Mutating a minibinder against a Parabacteroides DUF3127 protein

The target is a DUF3127 domain-containing protein from Parabacteroides.

Target sequence: MANTITGKIAYIGPIQQIPSKNGGNPFVKREIVIDSTRFDPYTGERDKFENFPLFEFSGDKCADLDNFQVNDVVTVSFDIQGRKWVDAEGKTKYINSVRGYKIEARQQRIPQPAPQQQVVYQHQQPAYNPPMPPDFPPPPQDEPPF

Starting binder: GDDEYTLYTAEEIVEEIADYLKNEFGDSQEARDFAAAFKQFLEQNGGLMTLEKGMKDAFDIIDYWKNN

Backbone model:
Amino acid sequence: MANTITGKIAYIGPIQQIPSKNGGNPFVKREIVIDSTRFDPYTGERDKFENFPLFEFSGDKCADLDNFQVNDVVTVSFDIQGRKWVDAEGKTKYINSVRGYKIEARQQRIPQPAPQQQVVYQHQQPAYNPPMPPDFPPPPQDEPPF
Amino acid sequence: GDDEYTLYTAEEIVEEIADYLKNEFGDSQEARDFAAAFKQFLEQNGGLMTLEKGMKDAFDIIDYWKNN
């Protein structure tokens, strides 16, 4: 099963690159943060404990981010890559990278199982922030992650 | 002390991992070339970063450098 998360883009980082040592293709990396904060399904309240996962795109996949901007609602597919290393003091450390490999616009609201949430139909209105369906995070607050 | 909340410049990140780079590449021109290229890579993101972020980028670039 693929790992996916849906939310509103809070931040898109700059492209970073380094040339290969042999004159081949450069290594390219780019960061993106998705506001995936949940909402209470009964009250519609935004969870106090916010969720802003950061995803790293690299290589050919970095160009996929050029099609998006902050506040777009997207679904990101990702893998988790863990690394283990022993530092100079002999202490074992673990570091996780969340590697995005696919990003898609969420143009058709998938979770319309029973309730046709009138709010979803209102989301064709751009100036939205009424009581919203619990499936979407609110817009980010101008704070870049990292 | 120095923990996950301390923010570093690119130059400071390179200095903090100098012993790791020496263990990985030895005292060699490759180690110096890597350090210079890595510093420039970090500077492209601008601003300050945590040591953990710097180490993640270092590992990514070391893996890439070994294969390319």

All structures and effects here are computed, and none comes from a binding experiment.

Problem: Round 1 changes the binder's asparagine 68 to serine. Does this terminal residue, which hydrogen-bonds through backbone to target Asn22, need its amide?

Solution: Predicted affinity is about the same, so the starting design remains the parent. Serine keeps the bond, which probably depends little on the side chain.

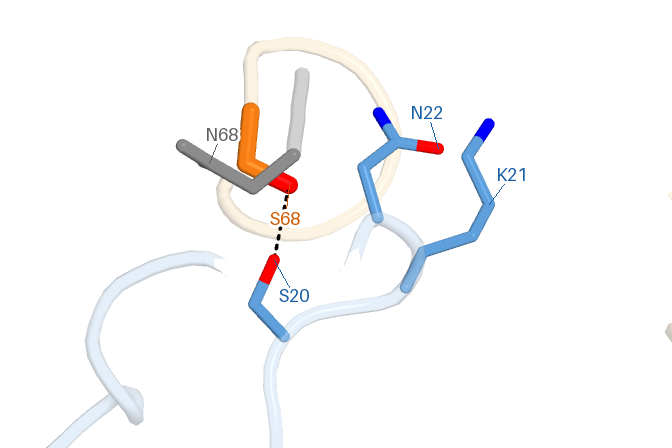
Asparagine 68 to serine beside target Ser20, Lys21 and Asn22, with the old side chain gray, the new one orange and target residues blue. Dashes in these pictures mark polar contacts in a single prediction; a bond that most other predictions lack is treated as absent in the text.

Problem: Round 2 takes asparagine 45 to glutamine and methionine 55 to valine. What follows when these residues, resting on target Gln16 and Trp85 respectively, are swapped?

Solution: The design ranks level with the parent, which stays. Gln45 only grazes Gln16, while Val55 meets target Trp85 and Ile95. That greasy patch seems to accept either hydrophobic side chain.

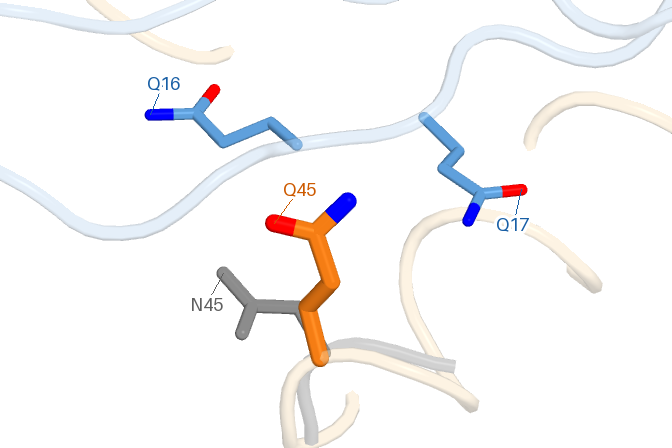
Asparagine 45 to glutamine near target Gln16 and Gln17, with the old binder overlaid on the new pose.

Problem: Round 3 changes tyrosine 64 to alanine and tryptophan 65 to tyrosine. Tyr64 lies against target Ser20 and Phe27 and bonds to the Asn25 backbone, while Trp65 covers target Ile18 and Lys21. How do smaller residues fare?

Solution: The predicted effect is neutral, and neither is kept. The binder shifts, with Ala64 retaining Phe27 and Tyr65 retaining Lys21. New contact between binder Glu16 and target Trp85 may offset the lost packing.

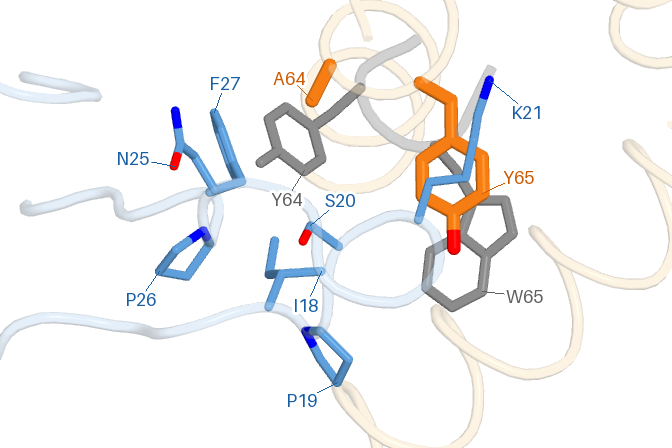
Tyrosine 64 to alanine and tryptophan 65 to tyrosine, along target Ile18 to Lys21 and Asn25 to Phe27.

Problem: Round 4 tries phenylalanine 59 to methionine and asparagine 68 to tyrosine. What happens to Phe59's packing on target Arg83 and Trp85, and Asn68's bond to target Asn22?

Solution: The ranking hardly moves, and the parent stands. Met59 reaches the same partners, suggesting that a flexible hydrophobic chain can replace the ring. Tyr68 just brushes Asn22.

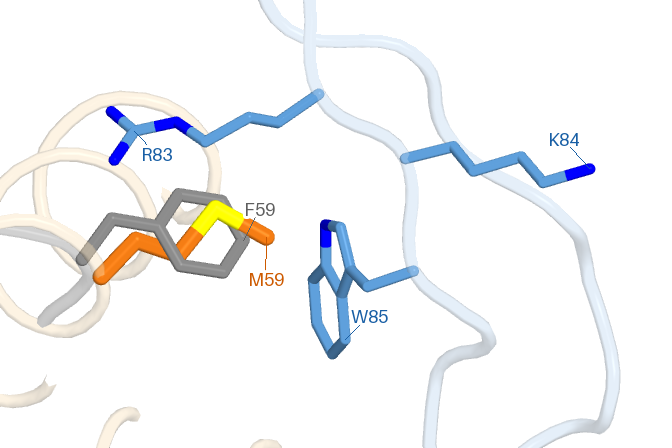
Phenylalanine 59 to methionine beside target Arg83, Lys84 and Trp85, with the old binder superimposed on the new pose.

Problem: Round 5 makes asparagine 45 to glutamine by itself. Does a longer amide matter against target Gln16?

Solution: Predicted binding is essentially unchanged, and the mutation is dropped. Glutamine again makes only glancing contact, so close packing here looks dispensable.

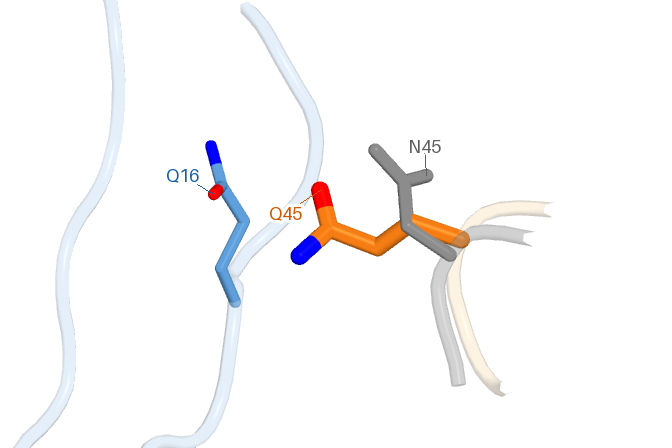
Asparagine 45 to glutamine near target Gln16, with the old binder overlaid on the new pose.

Problem: Round 6 changes tryptophan 65 to glutamate and lysine 66 to glutamate. Trp65 sits on target Ile18 and Lys21, and Lys66 skims Lys21. How do acids do beside this lysine?

Solution: The pair is predicted to impair binding and is discarded. Glu65 still touches Lys21 and bonds to its backbone, but neither acid forms a salt bridge, and Glu66 has no lasting contact. Losing the ring may be the cost, though the mutations are not separated.

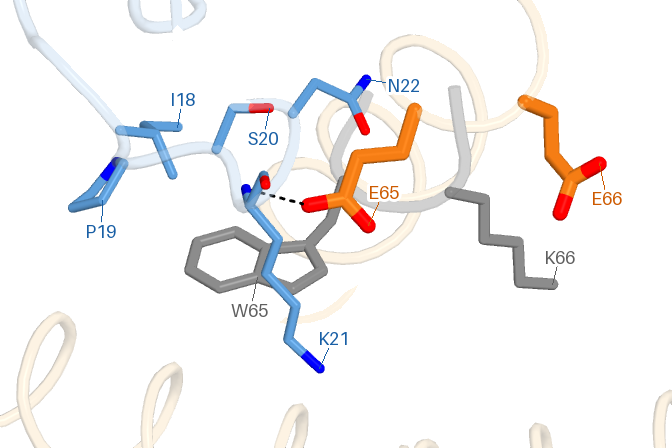
Tryptophan 65 to glutamate and lysine 66 to glutamate, beside target Ile18 through Asn22.

Problem: Round 7 changes tyrosine 64 to phenylalanine. The old ring packs on target Ser20 and Phe27, with a hydrogen bond to the Asn25 backbone. What does removing its hydroxyl do?

Solution: Predicted affinity is higher, and this becomes the parent. Phe64 gives up the bond but adds target Ile18 and Pro26 to its packing. A wholly nonpolar ring probably settles better among these greasy side chains.

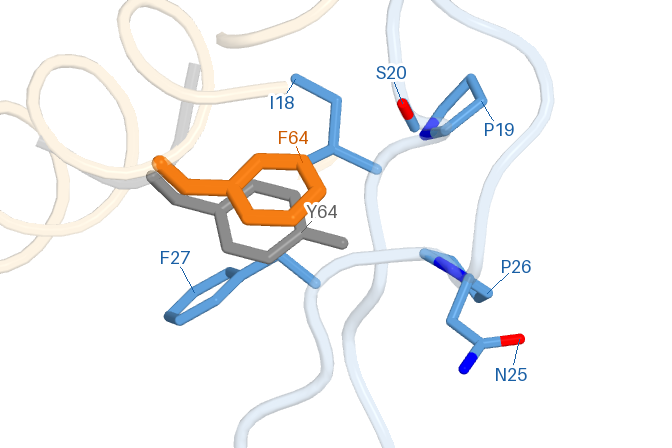
Tyrosine 64 to phenylalanine among target Ile18, Pro19, Ser20, Asn25, Pro26 and Phe27.

Problem: Round 8 combines tyrosine 20 to phenylalanine with asparagine 45 to glycine. Tyr20 grazes target Trp85. In this parent, Asn45 packs on target Pro14 and Gln16 and hydrogen-bonds to Gln16 and Glu31. What comes of trimming both?

Solution: The design ranks better, and both mutations carry forward. Phe20 still only grazes Trp85, and Gly45 has faint contact with Pro14 and Gln16. The contacts do not explain the gain, and neither mutation can be credited alone.

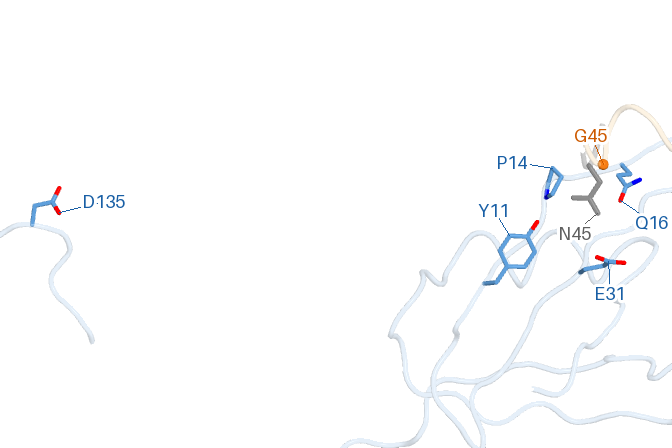
Asparagine 45 to glycine, with target Tyr11, Pro14, Gln16, Glu31 and Asp135.

Problem: Round 9 tests aspartate 60 to glutamate and phenylalanine 64 to tryptophan. Asp60 forms salt bridges with target Lys29, Arg83 and Arg99, while Phe64 nestles between target Ile18 to Ser20 and Pro26 and Phe27. How do larger versions compare?

Solution: There is no clear predicted effect, so the parent holds. Glu60 keeps Lys29 and Arg99 but loses Arg83, and Trp64 covers much the same surface as before. Preserving charge and aromatic character seems sufficient.

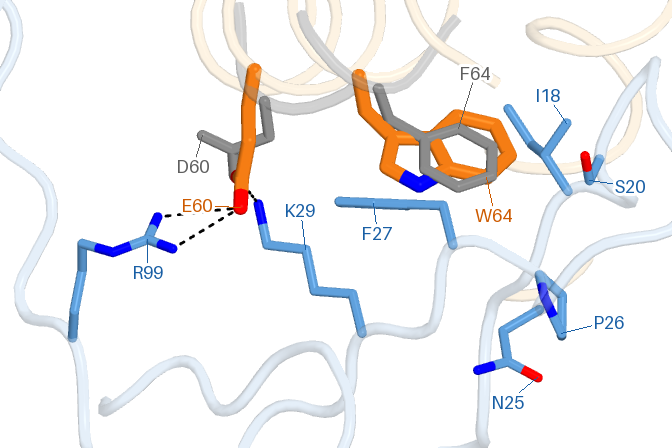
Aspartate 60 to glutamate and phenylalanine 64 to tryptophan, with target residues including Pro26, Phe27, Lys29 and Arg99.

Problem: Round 10 changes phenylalanine 38 to isoleucine and glutamine 44 to glutamate. Phe38 brushes target Ile18, and Gln44 rests on target Gln16 while bonding to the Gln17 backbone. How does the second helix respond?

Solution: The predicted effect is negative, and both are rejected. Neither new residue holds a contact, and binder Phe41 slips off target Phe27. Glutamate lacks the amide's hydrogen-bond donor, which may matter, but Ile38 could also disturb the helix's packing.

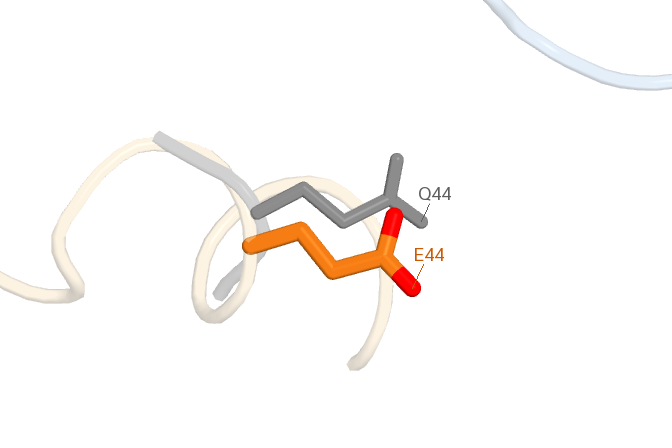
Glutamine 44 to glutamate, with the old binder overlaid on the new pose and no target residue near enough to draw.

Problem: Round 11 changes phenylalanine 41 to tyrosine. What does a hydroxyl do to a ring seated on target Gln16, Gln17, Ile18, Phe27 and Lys29?

Solution: It ranks about even, and Phe41 stays. Tyr41 keeps Gln16, Gln17 and Phe27 but leaves Ile18 and Lys29. The shared ring probably does most of the work.

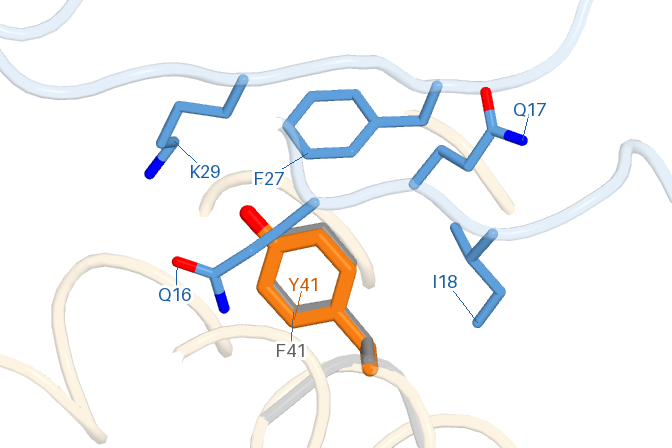
Phenylalanine 41 to tyrosine against target Gln16, Gln17, Ile18, Phe27 and Lys29.

Problem: Round 12 changes aspartate 57 to arginine. Asp57 pairs with target Lys29, but target Glu31 and Glu56 are also close. Which charge suits the spot?

Solution: With arginine, predicted affinity is lower, so aspartate stays. Arg57 forms salt bridges with both glutamates, yet presses a positive charge against Lys29. The original pairing appears to be worth more than the new ones.

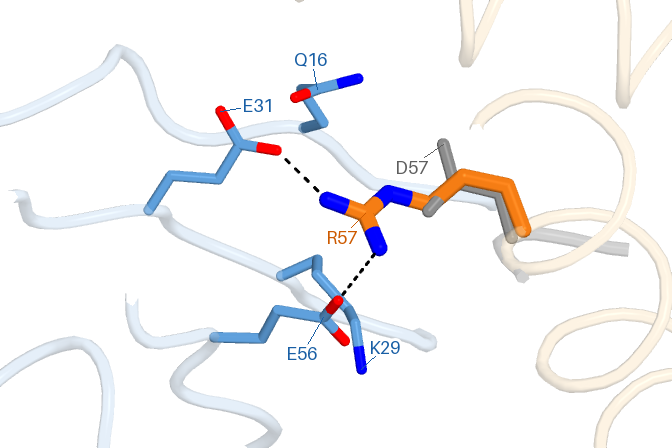
Aspartate 57 to arginine among target Gln16, Lys29, Glu31 and Glu56.

Problem: Round 13 tries phenylalanine 20 to methionine and leucine 42 to phenylalanine. They only skim target Trp85 and Gln16, respectively. Do such peripheral residues count?

Solution: The pair ranks worse and is set aside. Met20 loses touch with Trp85, and Phe42 still skims Gln16. These small differences explain little, so the cause may lie in the binder's own packing.

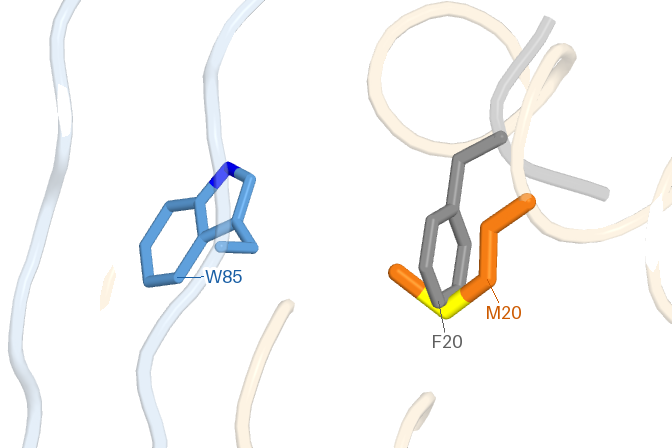
Phenylalanine 20 to methionine near target Trp85.

Problem: Round 14 pairs tryptophan 65 to tyrosine with asparagine 68 to glutamine. Trp65 lies on target Ile18 and Lys21, and Asn68 now makes backbone hydrogen bonds along target Ser20 to Asn22. How does this loop take the change?

Solution: The mutations are predicted to improve binding and give the new parent. Tyr65 stays on Lys21 and bonds to the target's Pro19 backbone. Gln68 packs on and bonds to Ser20 and Asn22, and also bonds to the Lys21 backbone. Tyrosine's hydroxyl and glutamine's reach plausibly suit the loop's exposed polar groups, though their shares are unknown.

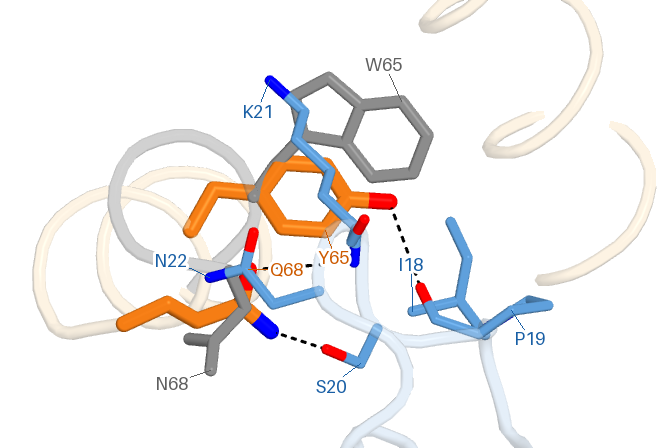
Tryptophan 65 to tyrosine and asparagine 68 to glutamine, along target Ile18 through Asn22.

Problem: Round 15 changes aspartate 57 to tyrosine. What happens when an uncharged ring replaces the salt bridge to target Lys29?

Solution: Predicted affinity is far lower, and the parent is retained. Tyr57 leans on Lys29 and bonds to target Glu31, but the binder shifts and its Lys56 loses a bond to the target's Asn96 backbone. As with arginine, a bulky residue without negative charge seems ill suited here.

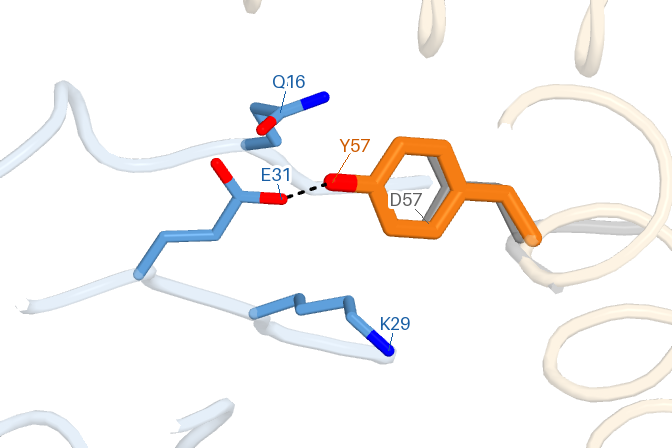
Aspartate 57 to tyrosine beside target Gln16, Lys29 and Glu31.

Problem: Round 16 makes glutamate 30 to tyrosine and phenylalanine 64 to histidine. Glu30 pairs with target Lys21, and Phe64 packs on target Ser20, Pro26 and Phe27. What is the combined effect?

Solution: The predicted effect is negative, so neither is adopted. Tyr30 finds no steady partner. His64 bonds to the target's Asn25 backbone but leaves Ser20, and binder Tyr65 loses its hold on Pro19 and Lys21. The missing salt bridge, the more polar ring or both could be responsible.

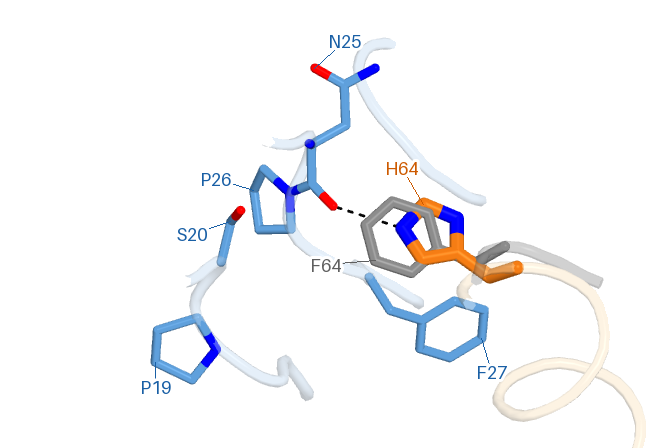
Phenylalanine 64 to histidine among target Pro19, Ser20, Asn25, Pro26 and Phe27.

Problem: Round 17 changes leucine 7 to glutamate and phenylalanine 41 to serine. Leu7 has no regular target contact, while Phe41 spans target Gln16 to Ile18, Phe27 and Lys29. How do polar replacements fare?

Solution: The design ranks far worse and is discarded. Neither new residue engages the target, the pose moves, and binder Ala37 and Gln44 lose their contacts too. Removing the ring is the likely cause, although Glu7 may contribute.

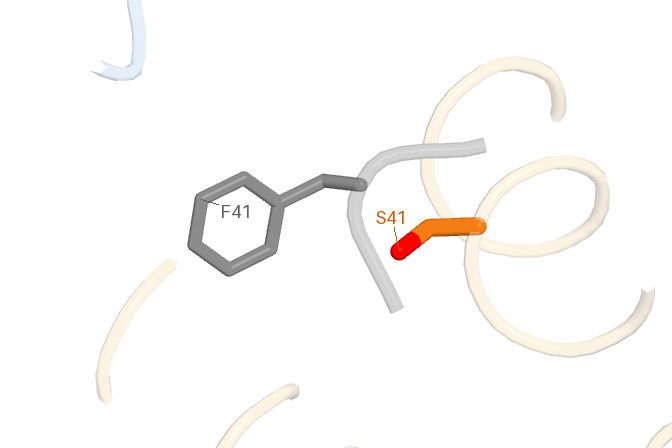
Phenylalanine 41 to serine, with the old binder superimposed on the new pose and no target residue within drawing range.

The best design comes from round 14 and carries Phe20, Gly45, Phe64, Tyr65 and Gln68. It ranks far better than the start, with a confidently predicted interface.

Final binder: GDDEYTLYTAEEIVEEIADFLKNEFGDSQEARDFAAAFKQFLEQGGGLMTLEKGMKDAFDIIDFYKNQ

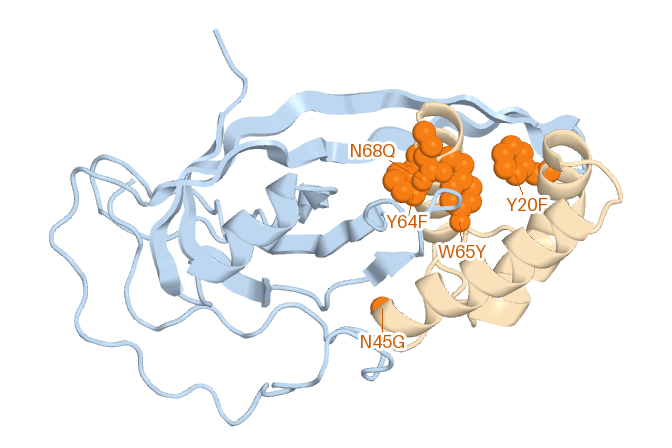
The final complex, with the target pale blue, the binder pale orange and side chains that differ from the start as orange spheres.

For this target, the predictions favor an aromatic ring at binder position 41, against target Gln16 to Ile18 and Phe27, and phenylalanine at 64, against Pro26 and Phe27. Binder Ala37 and Ile61 add packing on target Ile18, and hydrophobic residues at 55 and 59 cover target Trp85.

They also favor a small acid at binder 57 facing target Lys29, and an acid at 60 among target Lys29, Arg83 and Arg99. Binder Glu30, Lys53, Lys56 and Asp63 pair with target Lys21, Glu31, Glu56 and Arg83, respectively, though none is tested alone. Neutral hydrogen bonders suit the edges: binder Gln44 at the target's Gln17 backbone, and Tyr65 with Gln68 along target Pro19 to Asn22.

The clearest thing to avoid is a bulky or positive residue at binder 57. On the evidence of paired mutations, the predictions also disfavor a small polar residue at 41, acids at 44, 65 and 66, and tyrosine at 30 together with histidine at 64.